The target is a winged helix-turn-helix transcriptional regulator from Pirellulales.

Target sequence: MSEEAAGKETDLGRWEERARLLRTIAQPIRLMILESLCEGPQCVADINALIAIPQPHLSQHIAALREAKLIACHVNGSLRCYYILKPTLVRRLIRLLSAEHAERERDRAAVIREARRRRESRGPKPGSANRTGG

Starting minibinder sequence: MSAREMIETLERIERKLRRRFGADSRLTRFVKHRIRRLKEEEDSEYEVFLNPVRITLNIMEKFFPEELRAASGRELDREMRELYEVVESG

Predicted complex (target, then binder):
Amino acid sequence: MSEEAAGKETDLGRWEERARLLRTIAQPIRLMILESLCEGPQCVADINALIAIPQPHLSQHIAALREAKLIACHVNGSLRCYYILKPTLVRRLIRLLSAEHAERERDRAAVIREARRRRESRGPKPGSANRTGG
Amino acid sequence: MSAREMIETLERIERKLRRRFGADSRLTRFVKHRIRRLKEEEDSEYEVFLNPVRITLNIMEKFFPEELRAASGRELDREMRELYEVVESG
Repeated sequence: MSEEAAGKETDLGRWEERARLLRTIAQPIRLMILESLCEGPQCVADINALIAIPQPHLSQHIAALREAKLIACHVNGSLRCYYILKPTLVRRLIRLLSAEHAERERDRAAVIREARRRRESRGPKPGSANRTGG
Repeated sequence: MSAREMIETLERIERKLRRRFGADSRLTRFVKHRIRRLKEEEDSEYEVFLNPVRITLNIMEKFFPEELRAASGRELDREMRELYEVVESG
């Protein structure tokens, strides 16, 4: 019976693909390109106006994102426009990275005290409203 | 507001940005390139034309908030608001 080896290889393969994706986008310029394209399709000149680097370098980043199948090219007249190929994934990723997270290390004792207070305490919440005579 | 009027409004915005920050600023260059693209799509159906205008405004606010704040004034703020009202109501 060979059940675990096959499952491990399949799981590793999926995580290998995900890791490759993350390595591709782990570049400030590439993240900025993806963020700008979340607003809609843009040509290289539009992106270059936002990201001030030499255009051949910008084109290399675009090629890497295209190779990773994160963006695609659409020809509009004489211009090449790029757009997000996986919009749900990219938008959620950019939103997650851009969101402010309350990243504080929680003291374990404080967490336990809070849980006990919520079960035991009956104290009213502070209700304060400044009354002004009108 | 017609497609042509929206383009003309963006042209006025671009001129104000150019006077304030120069022609080579990233914001001024971006708006200038967007105006050129919008002129190429001016003959599209009106509802289709609204999306590229919305994209332009959203990128300006998202990528250049400090520059827009620094350039803020009665006319620029009115022009931006007029465009947003059109693209968000449609």

All structures and all effects of sequence changes described here are computed predictions, not measurements.

Does R19E/R34W/L76F in the starting binder reduce binding to the target?

Prediction: No, it greatly increases predicted binding, and this becomes the working design. The starting binder has no reliable placement on the target. Now W34, in binder helix 2, lies against target Q42 and D46, while binder E19 (helix 1) and F76 (helix 5) make no lasting contact. The broad tryptophan ring may supply a useful packing surface, but the replacements arrive together, so none can take sole credit.

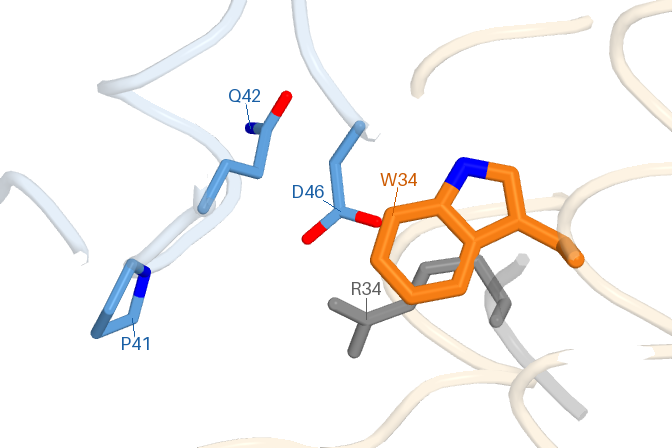
R34W near target P41, Q42 and D46, with the old side chain in gray, the new one in orange and target residues in blue. Here and below, any dashes link polar atoms that lie close in one sampled model; the text follows the consensus of the predictions, so the two can differ.

Does N58G disrupt the binder's association with the target?

Prediction: Yes, modelled association is severely disrupted, so the working design keeps N58. This asparagine in binder helix 3 touches target E39 and hydrogen-bonds to it. With glycine, no convincing complex emerges, probably because the side-chain bond is lost and the helix becomes more flexible.

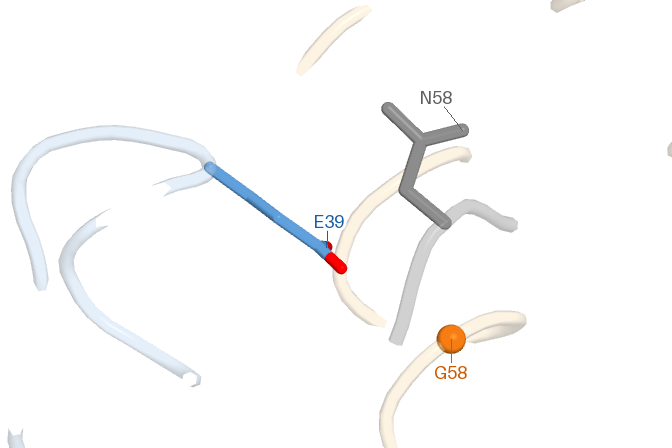
N58G beside target E39.

Estimate whether F30L/N58G/I59N improves, impairs, or maintains binding.

Prediction: It likely impairs binding greatly and is discarded. In the working design, F30 in helix 2 rests on target A49 and L50, N58 bonds to target E39, and I59 in helix 3 meets target E39 and L50. The new design cannot be placed reliably. N58G is damaging enough alone to explain this, so little is learned about the other two replacements.

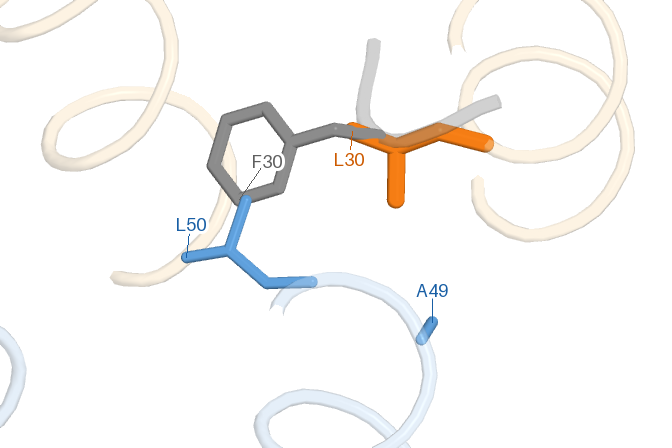
F30L with target A49 and L50.

Would you expect F30L/I59N to destabilise the binder–target complex?

Prediction: Yes, the complex is likely much less stable, and the pair is not kept. Even with binder N58 intact, there is no clear binding arrangement. Both replacements alter hydrophobic side chains that meet target L50: leucine is smaller than phenylalanine, and asparagine is far more polar than isoleucine. This design alone cannot say which matters.

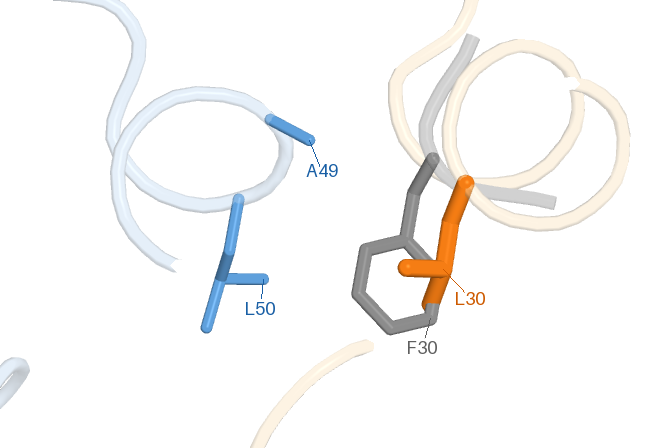
F30L near target A49 and L50, with the variant laid onto the earlier design's pose.

Claim: the H33Q/I55L variant is a better binder than the working design. Agree or disagree?

Prediction: Disagree; it is predicted to bind far worse and is set aside. Binder H33, in helix 2, lies along target A45, D46 and A49 and hydrogen-bonds to D46, while binder I55, in helix 3, sits against target G40. The variant finds no dependable position. Glutamine may fail to reproduce the ring's packing, or leucine's different branching may fit the target loop poorly.

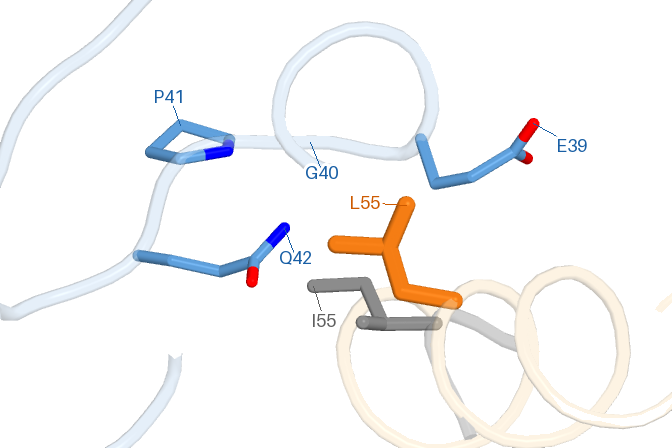
I55L overlaid on the earlier design's pose, with target E39, G40, P41 and Q42.

Does F30L alone reduce binding to the target?

Prediction: No, it increases predicted binding, and F30L joins the working design. Leucine touches target A49 and L50 just as phenylalanine does, so the smaller, more flexible side chain may simply fit this hydrophobic patch better. The result also points to I59N as the damaging half of F30L/I59N.

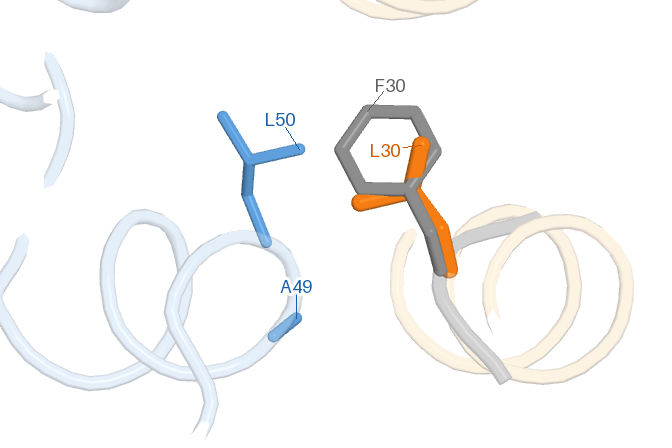
F30L against target A49 and L50.

With L30 in place, does N58G disrupt the binder's association with the target?

Prediction: Yes, association is again predicted to suffer badly, and N58 stays. Its hydrogen bond and packing with target E39 persist in the working design, whereas the glycine variant has no well-defined placement. The gain in binder helix 2 evidently cannot make up for this loss in helix 3.

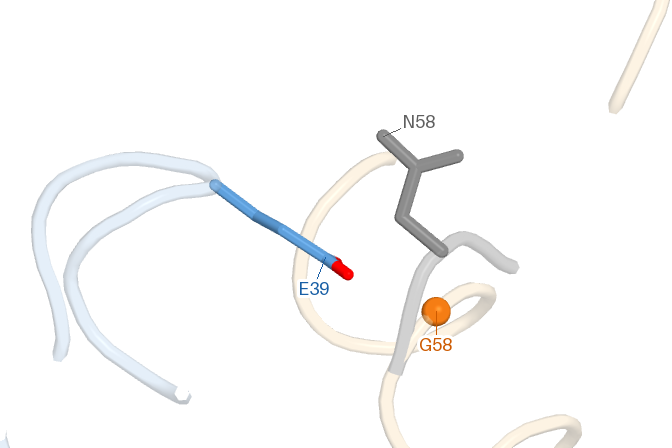
N58G and target E39.

Estimate whether K62Y improves, impairs, or maintains binding.

Prediction: It likely impairs binding sharply, so K62 is retained. This lysine in binder helix 3 lies against target E35 and E39 and forms a salt bridge with E39. With tyrosine, the arrangement of the complex becomes uncertain. A bulky neutral ring is plausibly a poor substitute for a flexible positive side chain beside these glutamates.

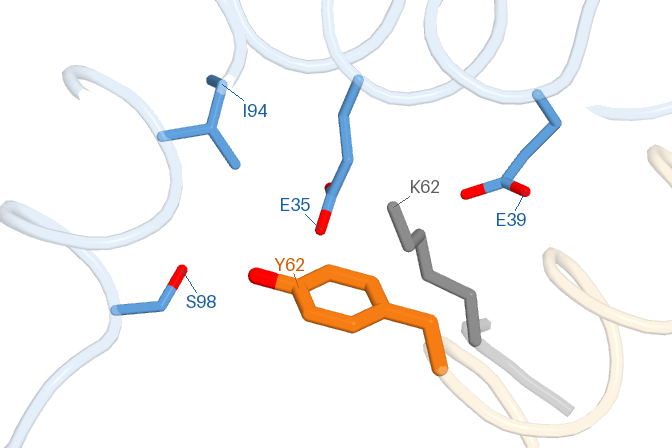
K62Y overlaid on the earlier design's pose, with target E35, E39, I94 and S98.

Would you expect E66Q to destabilise the binder–target complex?

Prediction: No, stability likely stays about the same, and the working design keeps E66. Neither glutamate nor glutamine at this position in binder helix 4 touches the target consistently, which may be why removing the charge matters so little.

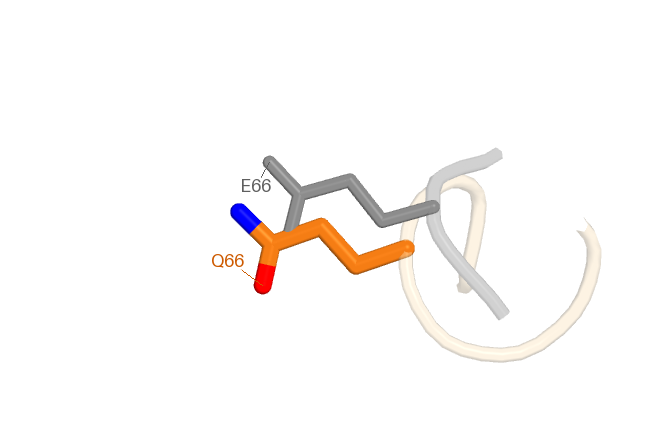
E66Q, with no target residue close enough to be drawn.

Claim: the I55Y variant is a better binder than the working design. Agree or disagree?

Prediction: Disagree; its expected binding is much weaker, and I55 remains. In the working design, this isoleucine nestles against the target loop at G40, P41 and Q42. The tyrosine variant cannot be positioned with confidence, suggesting that a long aromatic side chain does not fit so near the loop's backbone.

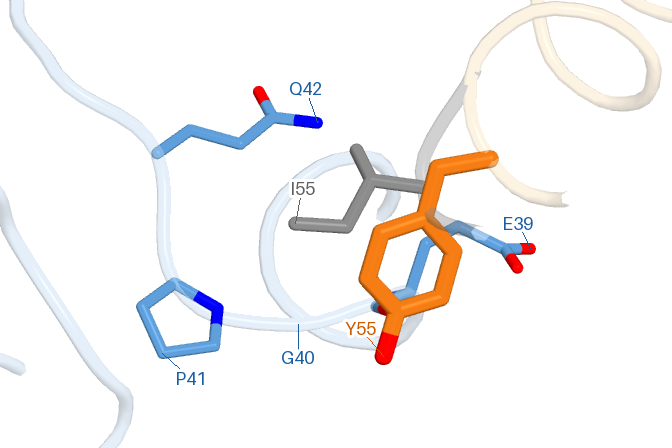
I55Y beside target E39, G40, P41 and Q42.

Does H33N/W34Y/I55K reduce binding to the target?

Prediction: Yes, it reduces predicted binding steeply, and none of the three is kept. No reliable complex is found. The shorter asparagine may miss the hydrogen bond that binder H33 makes to target D46, tyrosine offers target Q42 and D46 less surface than tryptophan, and lysine brings a charge to the packing site at target G40, P41 and Q42. Their separate effects are unknown.

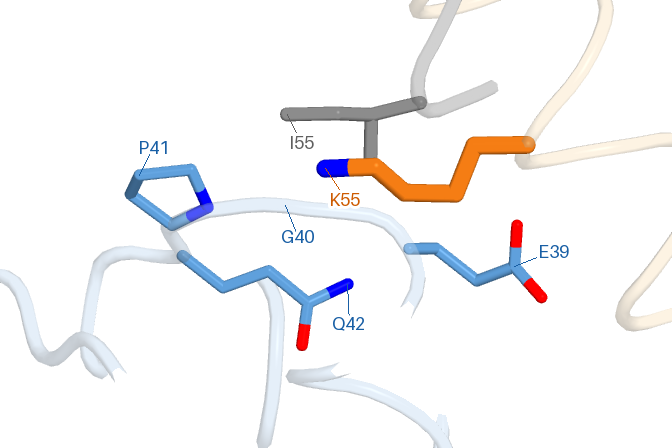
I55K with target E39, G40, P41 and Q42.

Does L30R/E41D/F63D disrupt the binder's association with the target?

Prediction: Yes, computed association is heavily disrupted, and the working design is unchanged. Binder L30 covers target A49 and L50, and binder F63, in helix 3, meets target E35, S36 and L50. Binder E41, in helix 2, has no regular target partner. The variant lacks a settled placement, plausibly because charged groups replace the hydrophobic cover over target L50. Aspartate at binder position 63 could also repel target E35.

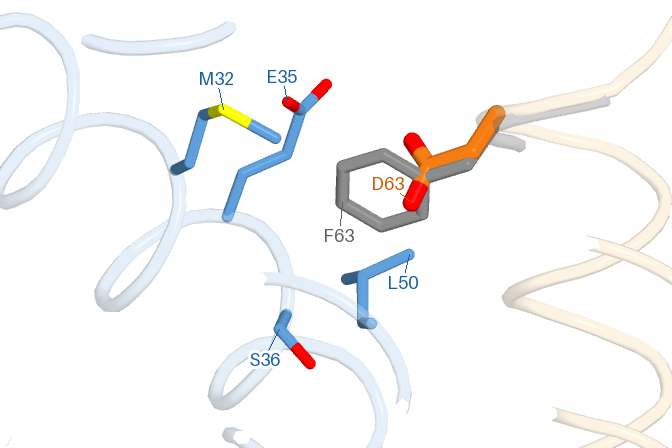
F63D overlaid on the earlier design's pose, with target M32, E35, S36 and L50.

Estimate whether I55F/F64M improves, impairs, or maintains binding.

Prediction: It likely impairs binding severely and is dropped. Binder I55 fits against target G40, P41 and Q42, and F64, in the loop after binder helix 3, touches target L50. With both replaced, no clear docking emerges. Crowding by a ring at position 55 would agree with I55Y, although losing the ring at 64 may also contribute.

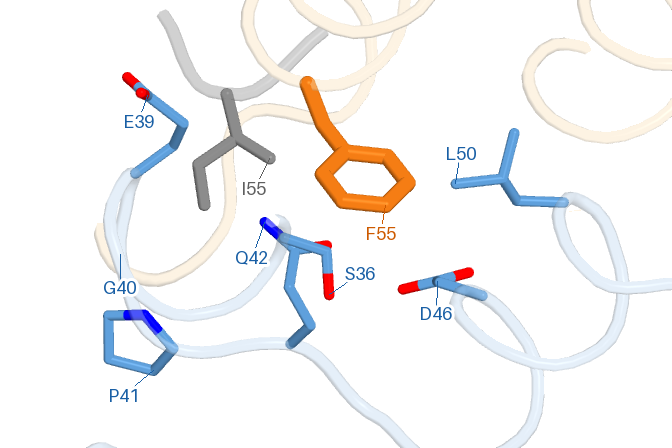
I55F among target S36, E39, G40, P41, Q42, D46 and L50.

Would you expect D24E/T56A to destabilise the binder–target complex?

Prediction: No, the complex is likely stabilised, and both replacements enter the working design. Binder positions 24 (in a loop) and 56 (in helix 3) make no persistent target contact before or after, so contacts do not explain the gain. Alanine favors helices more than threonine does and might steady helix 3, but it is not tested alone.

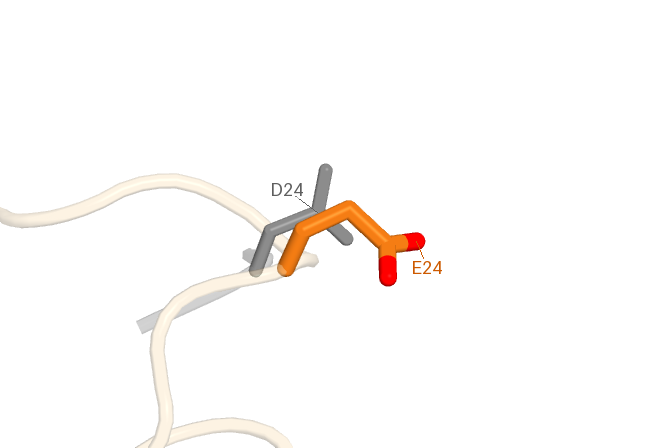
D24E, with no target residue near enough to show.

Claim: the N58G/I59N/S89A variant is a better binder than the working design. Agree or disagree?

Prediction: Disagree; it is modelled as binding far worse and is not carried forward. It removes the binder side chain that hydrogen-bonds to target E39 and makes its neighbour, which meets target E39 and L50, polar. No trustworthy placement remains. Earlier designs implicate both N58G and I59N, so there is no need to blame S89A, at a helix 5 position with no steady part in the interface.

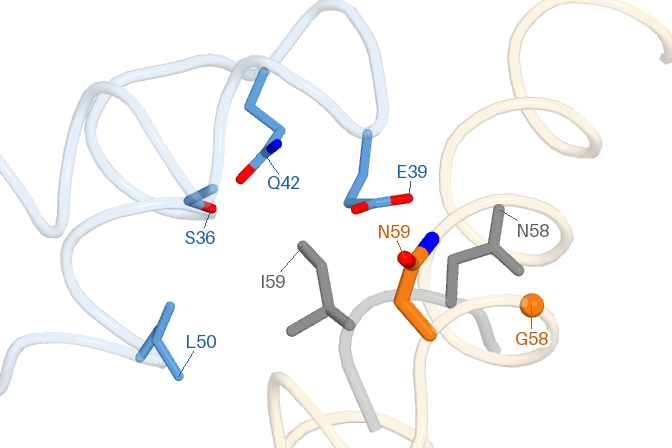
I59N and N58G overlaid on the earlier design's pose, with target S36, E39, Q42 and L50.

Does T9S/D43G/I59N reduce binding to the target?

Prediction: Yes, predicted binding falls greatly, and the set is rejected. Whereas binder I59 rests on target E39 and L50, N59 only grazes target E35. The binder shifts, so that its H33 loses packing against target D46 and its W34 against target Q42. Binder positions 9 (helix 1) and 43 (a loop) have no lasting target contact in either design. Loss of the hydrophobic side chain at 59 is the likeliest cause, though indirect effects of the others cannot be excluded.

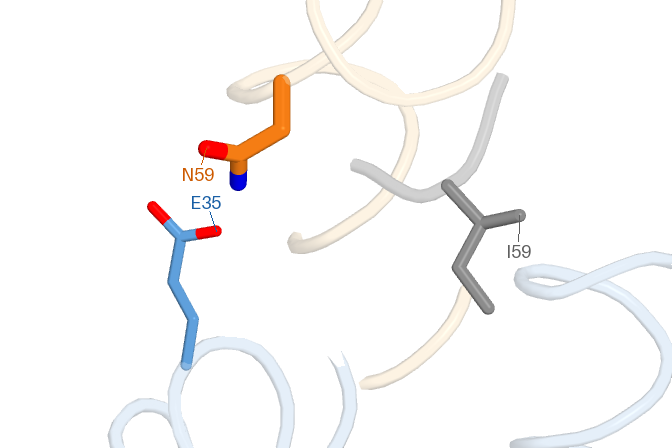
I59N near target E35, with the old binder laid onto the new pose.

The best design overall carries R19E/D24E/F30L/R34W/T56A/L76F. It has a confidently modelled interface and is predicted to bind far better than the start.

Final sequence: MSAREMIETLERIERKLRERFGAESRLTRLVKHWIRRLKEEEDSEYEVFLNPVRIALNIMEKFFPEELRAASGREFDREMRELYEVVESG

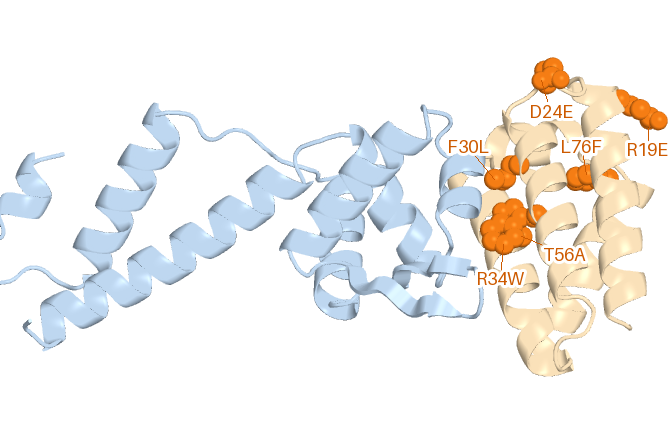
The whole final complex, with the target in pale blue, the binder in pale orange and side chains that differ from the start as orange spheres.

The predictions favor a binder that uses helices 2 and 3 to surround target L50 with hydrophobic side chains while offering polar partners to the acidic residues nearby. Binder L30, I59, F63 and the adjoining loop residue F64 supply the hydrophobic cover, with leucine preferred to phenylalanine at 30. Target E39 takes a hydrogen bond from binder N58 and a salt bridge from binder K62. Target D46 has a matching arrangement with binder H33 and R37, although R37 is never varied. Along the target loop from G40 to Q42, the favored design places a compact, branched isoleucine at binder position 55 and a broad tryptophan at 34.

The predictions argue most directly against glycine at binder position 58, asparagine at 59, and tyrosine at 55 or 62. Designs with other replacements at 55, changes to H33, W34 or F64, or charges at 30 and 63 also fare poorly, but those are seen only in combination. Positions outside the interface can still improve predicted binding, as D24E/T56A does while leaving the contacting side chains in place.